User: The site I'm targeting is mixed. Two exposed aromatics, Phe42 and Phe59, need greasy cover, Arg58 and His77 want polar or charged partners, and a strand from Arg58 to Ala63 has backbone groups that need hydrogen bonds. How does my 67-residue minibinder meet that? The target is a peptidase inhibitor from Micromonospora: MIVRRSLAVGALSAAALVAAAGGSGAAAASSAVRAADSSCGFVRTLCVWDQEAYQGNRFTAQAVNPTTGTCVDLAAHGWGNGRVKSARNTANQPARLYANQNCTGASYTIMPSGSYSSITFVSQSVYVY
The starting binder is: MDELIKELQSKNVTKVEDIEKLIKKYEKKDPGLKATKVKLKDGKYEFVIKAIINGKISIHVLVADPN

Backbone model:
């Protein structure tokens, strides 16, 4: 590999070549794929994943009307029982995970524009905007 | 699926009829995309859109007012 030949002995990691391209080929490709999988590329949407660090299967939710919120029954969609392990919220309003299926009980707040790489709260529903 | 969601958002599609039309358009183009509509107790409609992307199940839920 060119990076190995150019910098295998030297202290130059991929930095010199990475800076020119904004990332080395292999590392950039890996980062781009992981970033796309782990991103929440929608407006006013809650994205949740069933693995930490925004990995695994993705569940996304939004209320279509920007001024009203709604309760989404995660358990009814197979996403209850603490399946949510990480989340990103692109809305300017908080999303709230709830312990019960009707957005009642104990809650865990996912702040506007927030990213949460590890969630241990056991949720059955979520209120989203 | 992402294309459908982004089009719904960019065109600010809010009416149930218009959401259904756009979903049907994408279901014709993408046989792996499936959608259902469920009427909730409060009269709102919940659209559940499912697709398999890179071997993983992706679900998107849109909740719309009845108009």

Model: Mostly with two elements. In its first helix, Asp2 forms a salt bridge with target Arg58, Ile5 and Lys6 lie against Phe42, and Gln9 hydrogen-bonds around Val43, Thr45 and Gln62. Its third strand, residues 56 to 64, pairs backbone to backbone with the target strand, while Ile59 and Val61 cover Phe59. From the second strand, Lys44 and Glu46 reach Gly69 and His77. All of this, outcomes included, is a structure predictor's opinion of the interface; nothing here was measured at the bench.

User: Step 1 pairs Ile59 to Leu with Val61 to Phe, both on the third strand. Would swapping the current lead for this variant improve our predicted hit?

Model: No, a setback is predicted, so the starting design stays the current lead. Leu59 and Phe61 keep the old contacts, including Phe61's with target Phe59, Val72 and His77. What disappears is the hydrogen bond from binder Glu46 to His77. Perhaps the bulkier Phe61 disturbs its surroundings, but the pair can't be separated.

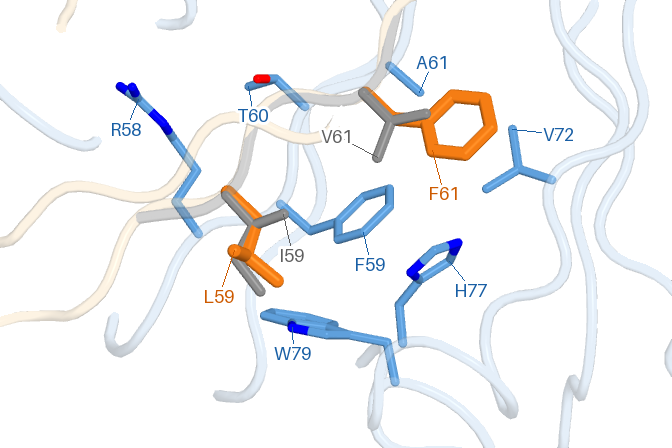
Ile59 to Leu and Val61 to Phe near target Phe59, Val72 and His77, with the old side chains gray, the new ones orange and the target's residues blue. Only one of the repeated predictions is pictured each time, with dashes for its possible hydrogen bonds; the text counts only contacts that most of the models share.

User: Step 2 trims two helix residues, Ile5 to Val and Ile19 to Val. Does the variant bind more tightly or more loosely than the current lead?

Model: More loosely, by prediction, and the lead is unchanged. Val5 still touches target Phe42, but Val19 loses the contact Ile19 had with target Val64. Valine is one carbon smaller than isoleucine, so lost greasy contact is a plausible reason.

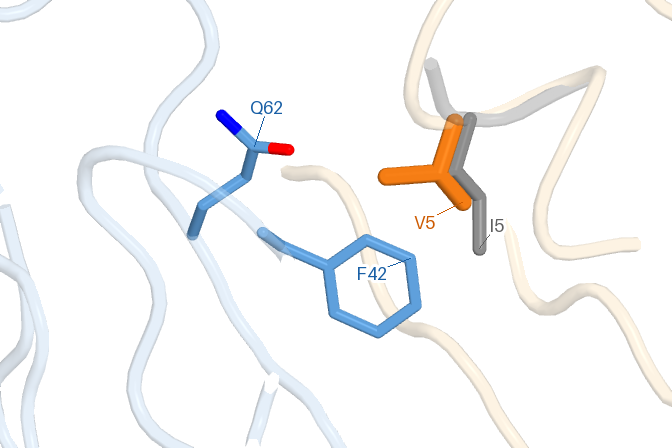
Ile5 to Val in the first helix, near target Phe42 and Gln62.

User: Step 3 is a single mutation, Ile53 to Val, on the second strand. Tell me if it compromises binding.

Model: It doesn't; binding is predicted to strengthen, and Val53 is carried forward in a new current lead. Neither Ile53 nor Val53 has a lasting contact with the target, and the one recorded change is a small loss, Val61's contact with target Ala61. The contacts don't explain the gain.

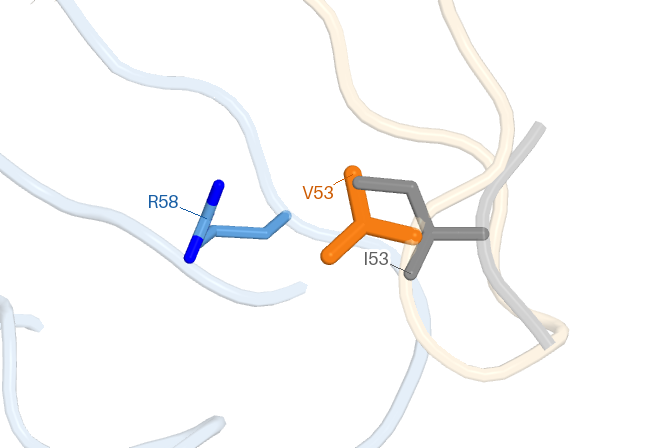
Ile53 to Val on the second strand, with target Arg58 the nearest residue drawn.

User: Step 4 adds Ile57 to Thr, on the third strand, and Asn67 to Gln, at the chain's end. Would swapping the current lead for this variant be an improvement?

Model: Yes, an improvement is expected, and both mutations join the current lead. Residue 57 bonds through its backbone to target Asn57 and Arg58, and Thr57 keeps those bonds. Residue 67 touches nothing before or after. Threonine's polarity may suit the neighborhood of Asn57 better than isoleucine's grease, though the contacts themselves are unchanged and the two mutations came together.

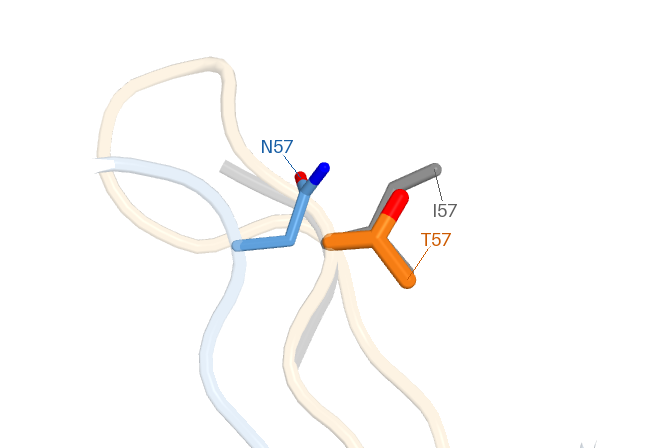
Ile57 to Thr on the third strand, beside target Asn57.

User: Step 5 is Ala51 to Glu alone, on the second strand. Is the result tighter or looser than the current lead?

Model: Looser, according to the model, so Ala51 stays. Neither side chain reaches the target. Elsewhere, Gln9 loses its contact with target Phe42 and Lys56 its contact with Gly56, while Ile19 regains Val64. Those shifts are indirect, and they don't show why a glutamate here would hurt.

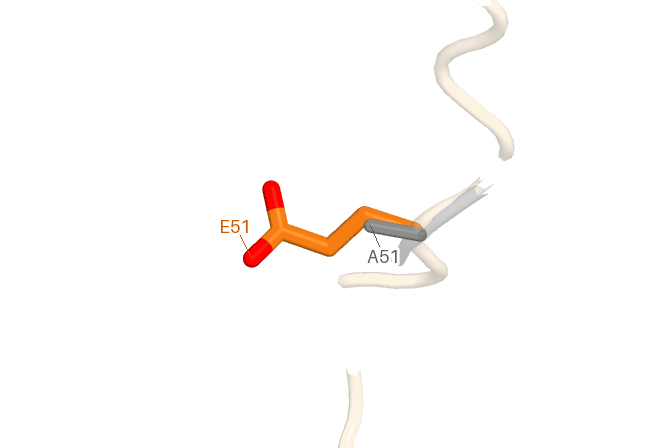
Ala51 to Glu on the second strand, with no target residue close enough to draw.

User: Step 6 combines Glu46 to Arg, on the second strand, with Leu62 to Phe, on the third. Does that compromise binding?

Model: Yes, badly, in the prediction, and the current lead stands. Glu46 hydrogen-bonds to target His77, whereas Arg46 hardly meets it. Phe62 still covers target Gln62 and Val64, as Leu62 did, but Lys44 loses its bond to Gly69. Swapping an acid for a base beside a histidine probably removes a good partner, though Phe62 may share the blame.

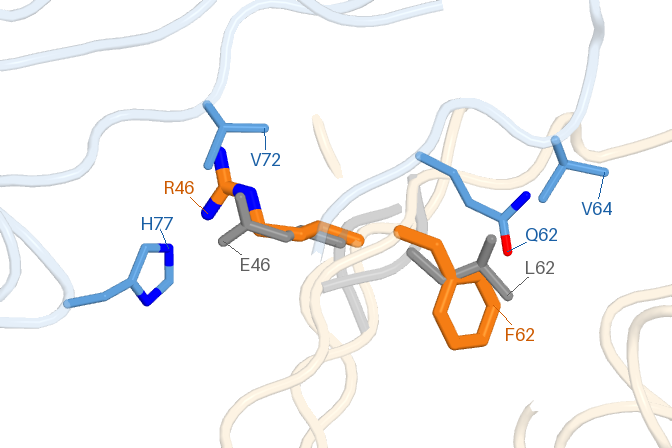
Glu46 to Arg and Leu62 to Phe, near target Gln62, Val64, Val72 and His77.

User: Step 7 has three mutations: Glu46 to Asp, Thr57 to Ser and Val63 to Tyr. Would this be a better hit than the current lead?

Model: No, a large setback is predicted, and none of the three is kept. Asp46 loses the bond to target His77, perhaps because its side chain is shorter than glutamate's. Ser57 holds on to Asn57 but not to Arg58. Tyr63 keeps its backbone pairing and spreads over target Ala63, Gly69 and Thr70, so added contact doesn't rescue the design. Lys44 also loses Gly69. Which mutation costs most can't be told.

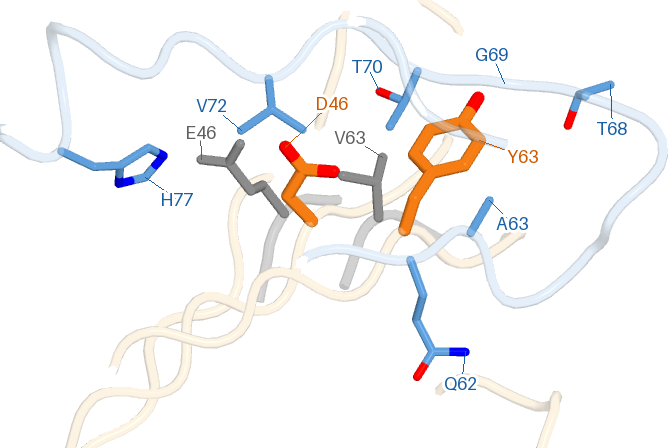
Glu46 to Asp and Val63 to Tyr, near target Ala63, Gly69, Thr70 and His77.

User: Step 8 brings back Ala51 to Glu, now with Glu17 to Lys in the second helix and Gly32 to Asn in a loop. Tighter or looser?

Model: Tighter, by prediction, and all three enter the current lead. None of these positions has a steady contact with the target, before or after. Two contacts elsewhere even vanish, Lys56 with Gly56 and Ser58 with Arg58. Glu51 looked harmful by itself in step 5, so its value seems to depend on its company, but the contacts don't say how.

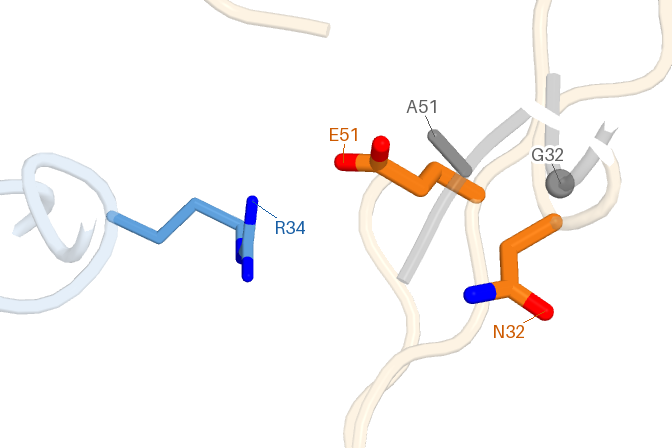
Ala51 to Glu and Gly32 to Asn, with target Arg34 the nearest residue drawn.

User: Step 9 is Val61 to Asn with Ala64 to Ile, both on the third strand. Is binding compromised?

Model: Yes, severely, the model predicts, and the lead doesn't change. Val61 covers target Phe59, Val72 and His77. Asn61 gains a hydrogen bond to His77 but gives up its greasy contact there and with Val72. Ile64 touches Val64 just as Ala64 did. A polar amide probably fits this greasy patch poorly, although Ile64 came along with it.

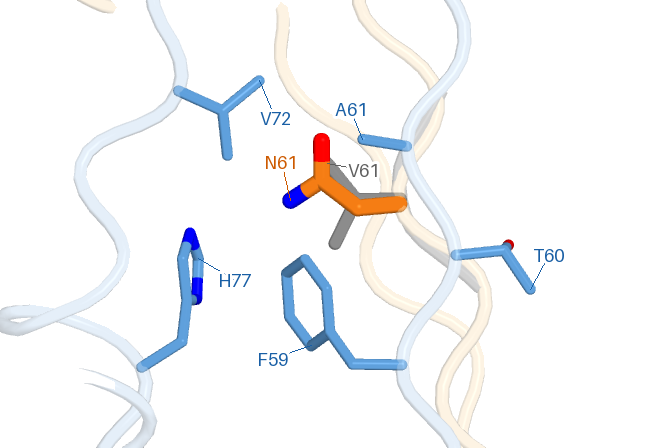
Val61 to Asn near target Phe59, Val72 and His77, with the old binder laid onto the new pose.

User: Step 10 changes Val38 to Ser, on the first strand, and Gln67 back to Asn. Would that improve on the current lead?

Model: No, it's predicted to be a lateral change, and the lead keeps Val38 and Gln67. Neither position meets the target in either form. Gln9 loses Phe42 and Val48 loses His77, yet the prediction hardly moves, so small contact losses like these needn't decide an outcome.

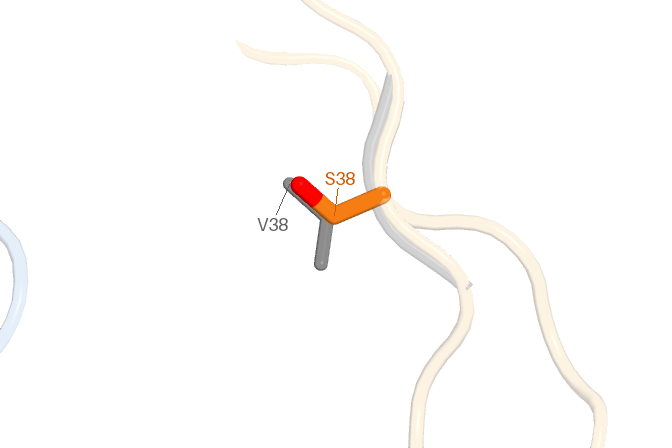
Val38 to Ser on the first strand, with no target residue close enough to draw.

User: Step 11 is Lys44 to His alone, on the second strand. Does it bind more tightly or more loosely than the current lead?

Model: More loosely, it's predicted, and Lys44 stays. The lysine side chain hydrogen-bonds to the backbone of target Gly69, and His44 makes no steady contact at all. Histidine is shorter, so it likely can't span the gap. With only one mutation, the loss belongs to this position.

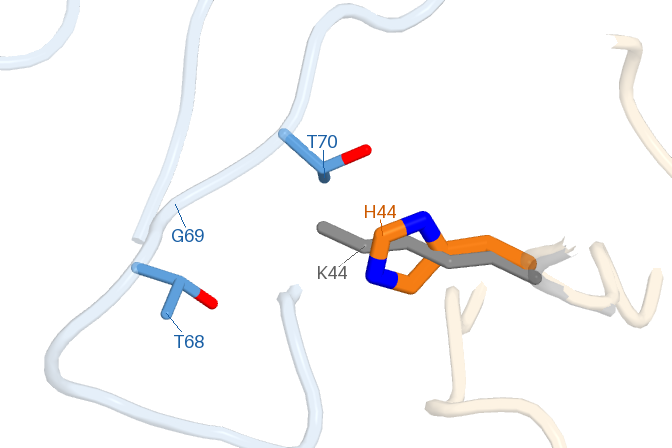
Lys44 to His on the second strand, near target Thr68, Gly69 and Thr70.

User: Step 12 reworks the start of the chain: Met1 to Glu, Lys6 to Glu and Gln9 to Trp. Tell me if that compromises binding.

Model: It does, heavily, by prediction, and the lead stands. The whole pose shifts. Gln9 had bonded to target Val43, Thr45 and Gln62; Trp9 keeps only the bond to Gln62 while spreading over Val43, Arg44, Val64 and Pro66. Glu6 loses Phe42, and Asp2's salt bridge with Arg58 breaks. Trp9 is probably too large for Gln9's place, but three mutations share the result.

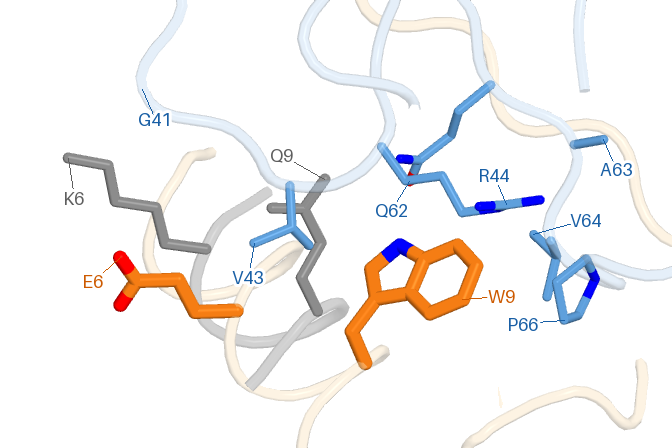
Gln9 to Trp and Lys6 to Glu, near target Val43, Arg44, Gln62, Val64 and Pro66.

User: Step 13 tries Asp2 to Glu and Lys6 to Met in the first helix, plus Ile19 to Phe in the second. Is it a better hit than the current lead?

Model: No, the forecast is a large setback, so all three are dropped. Glu2 still touches target Phe42 but loses the salt bridge to Arg58, despite keeping the negative charge. Met6 loses Phe42, Phe19 finds no steady contact, and Gln9 lets go of Phe42 and Thr45. Glutamate's extra length may misplace the charge, though nothing isolates it.

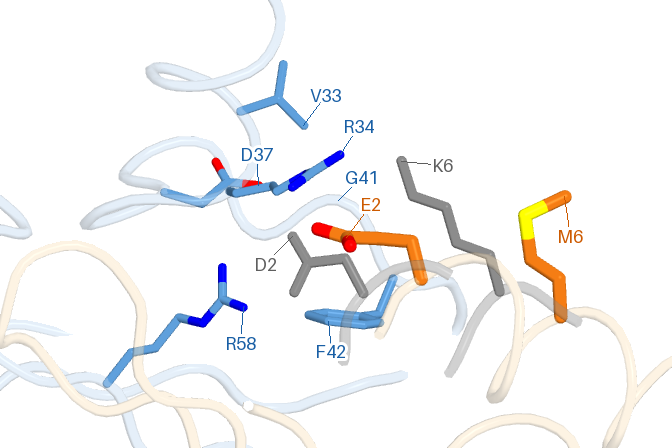
Asp2 to Glu and Lys6 to Met in the first helix, near target Phe42 and Arg58.

User: Step 14 returns to the third strand with Ile59 to Leu and Val61 to Ser. Tighter or looser than the current lead?

Model: Much looser, in the model's view, and the lead is unchanged. Leu59 still covers target Phe59, but Ser61 loses Val72 and His77. Serine is small and polar, so it probably leaves that greasy patch uncovered. Leu59 was also in the pair that fell short in step 1, so it may contribute.

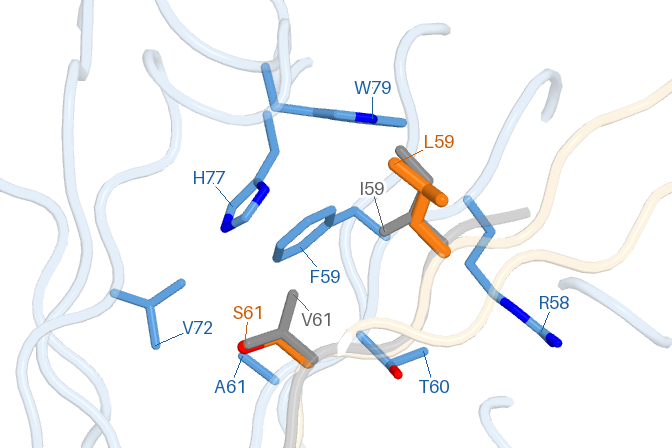
Ile59 to Leu and Val61 to Ser, near target Phe59, Val72 and His77.

User: Step 15 is Glu46 to Arg again, this time with Ile59 to Val. Does it compromise binding?

Model: Yes, binding is predicted to weaken, and the lead holds. Arg46 again loses the hydrogen bond to target His77, while Val59 keeps every contact Ile59 had. Lys44 gains a bond to Thr68, which doesn't make up the difference. The lost acid is the likelier cause, though Val59 is also smaller.

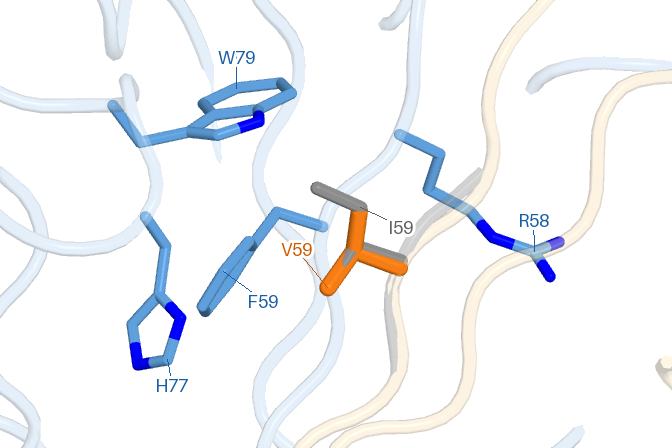
Ile59 to Val on the third strand, near target Arg58, Phe59, His77 and Trp79.

User: Step 16 puts two polar side chains on that strand, Ile59 to His and Val61 to Gln. Would it improve on the current lead?

Model: No, a large setback is predicted, and neither is kept. On paper the contacts grow: His59 adds target His77, and Gln61 reaches Ala61 and bonds to His77. Polar groups set against Phe59 and Val72 probably cost more than those contacts return.

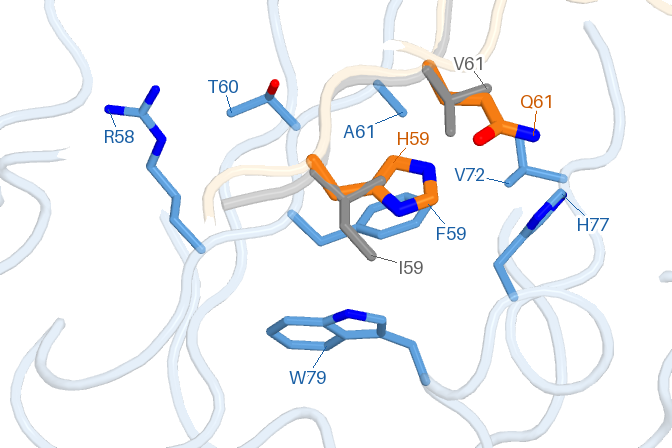
Ile59 to His and Val61 to Gln, near target Phe59, Val72 and His77.

User: Which design is the overall best, then?

Model: The lead from step 8, predicted to be far better than the start. It carries Glu17 to Lys, Gly32 to Asn, Ala51 to Glu, Ile53 to Val, Ile57 to Thr and Asn67 to Gln: MDELIKELQSKNVTKVKDIEKLIKKYEKKDPNLKATKVKLKDGKYEFVIKEIVNGKTSIHVLVADPQ

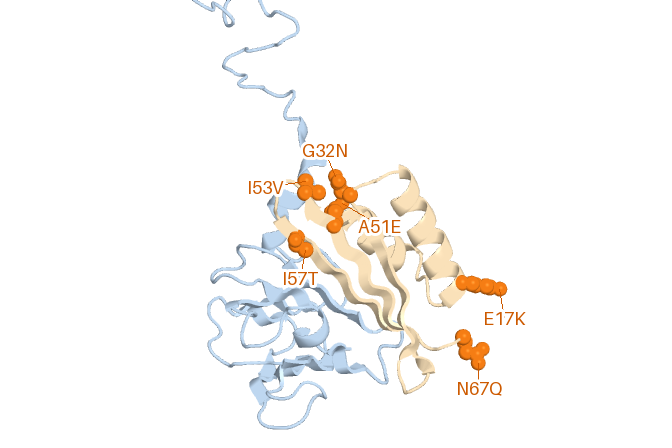
The whole complex, target pale blue and binder pale orange, with the side chains that differ from the start as orange spheres.

User: What does this target want from a binder?

Model: The predictions favor keeping the contact residues and adjusting what lies around them. On the third strand, they favor greasy, mid-sized side chains over target Phe59, Val72 and His77: Ile59 and Val61. Asn, Ser and Gln at 61 all came with large predicted losses, and Phe with a smaller one, though always alongside another mutation.

On the second strand, Lys44 should stay long enough to reach Gly69, the clearest lesson because it was tested alone. Glu46 suits His77; Arg and Asp both lost that bond, again in company. In the first helix, the safest course is to keep Asp2 for Arg58, Lys6 against Phe42 and Gln9 for its hydrogen bonds, avoiding a bulky Trp at 9.

The predicted gains came mostly from positions that don't touch the target, and there the contacts offer no rule. Ala51 to Glu looked harmful alone and helpful in a group, so such mutations are worth testing in combination as well as singly.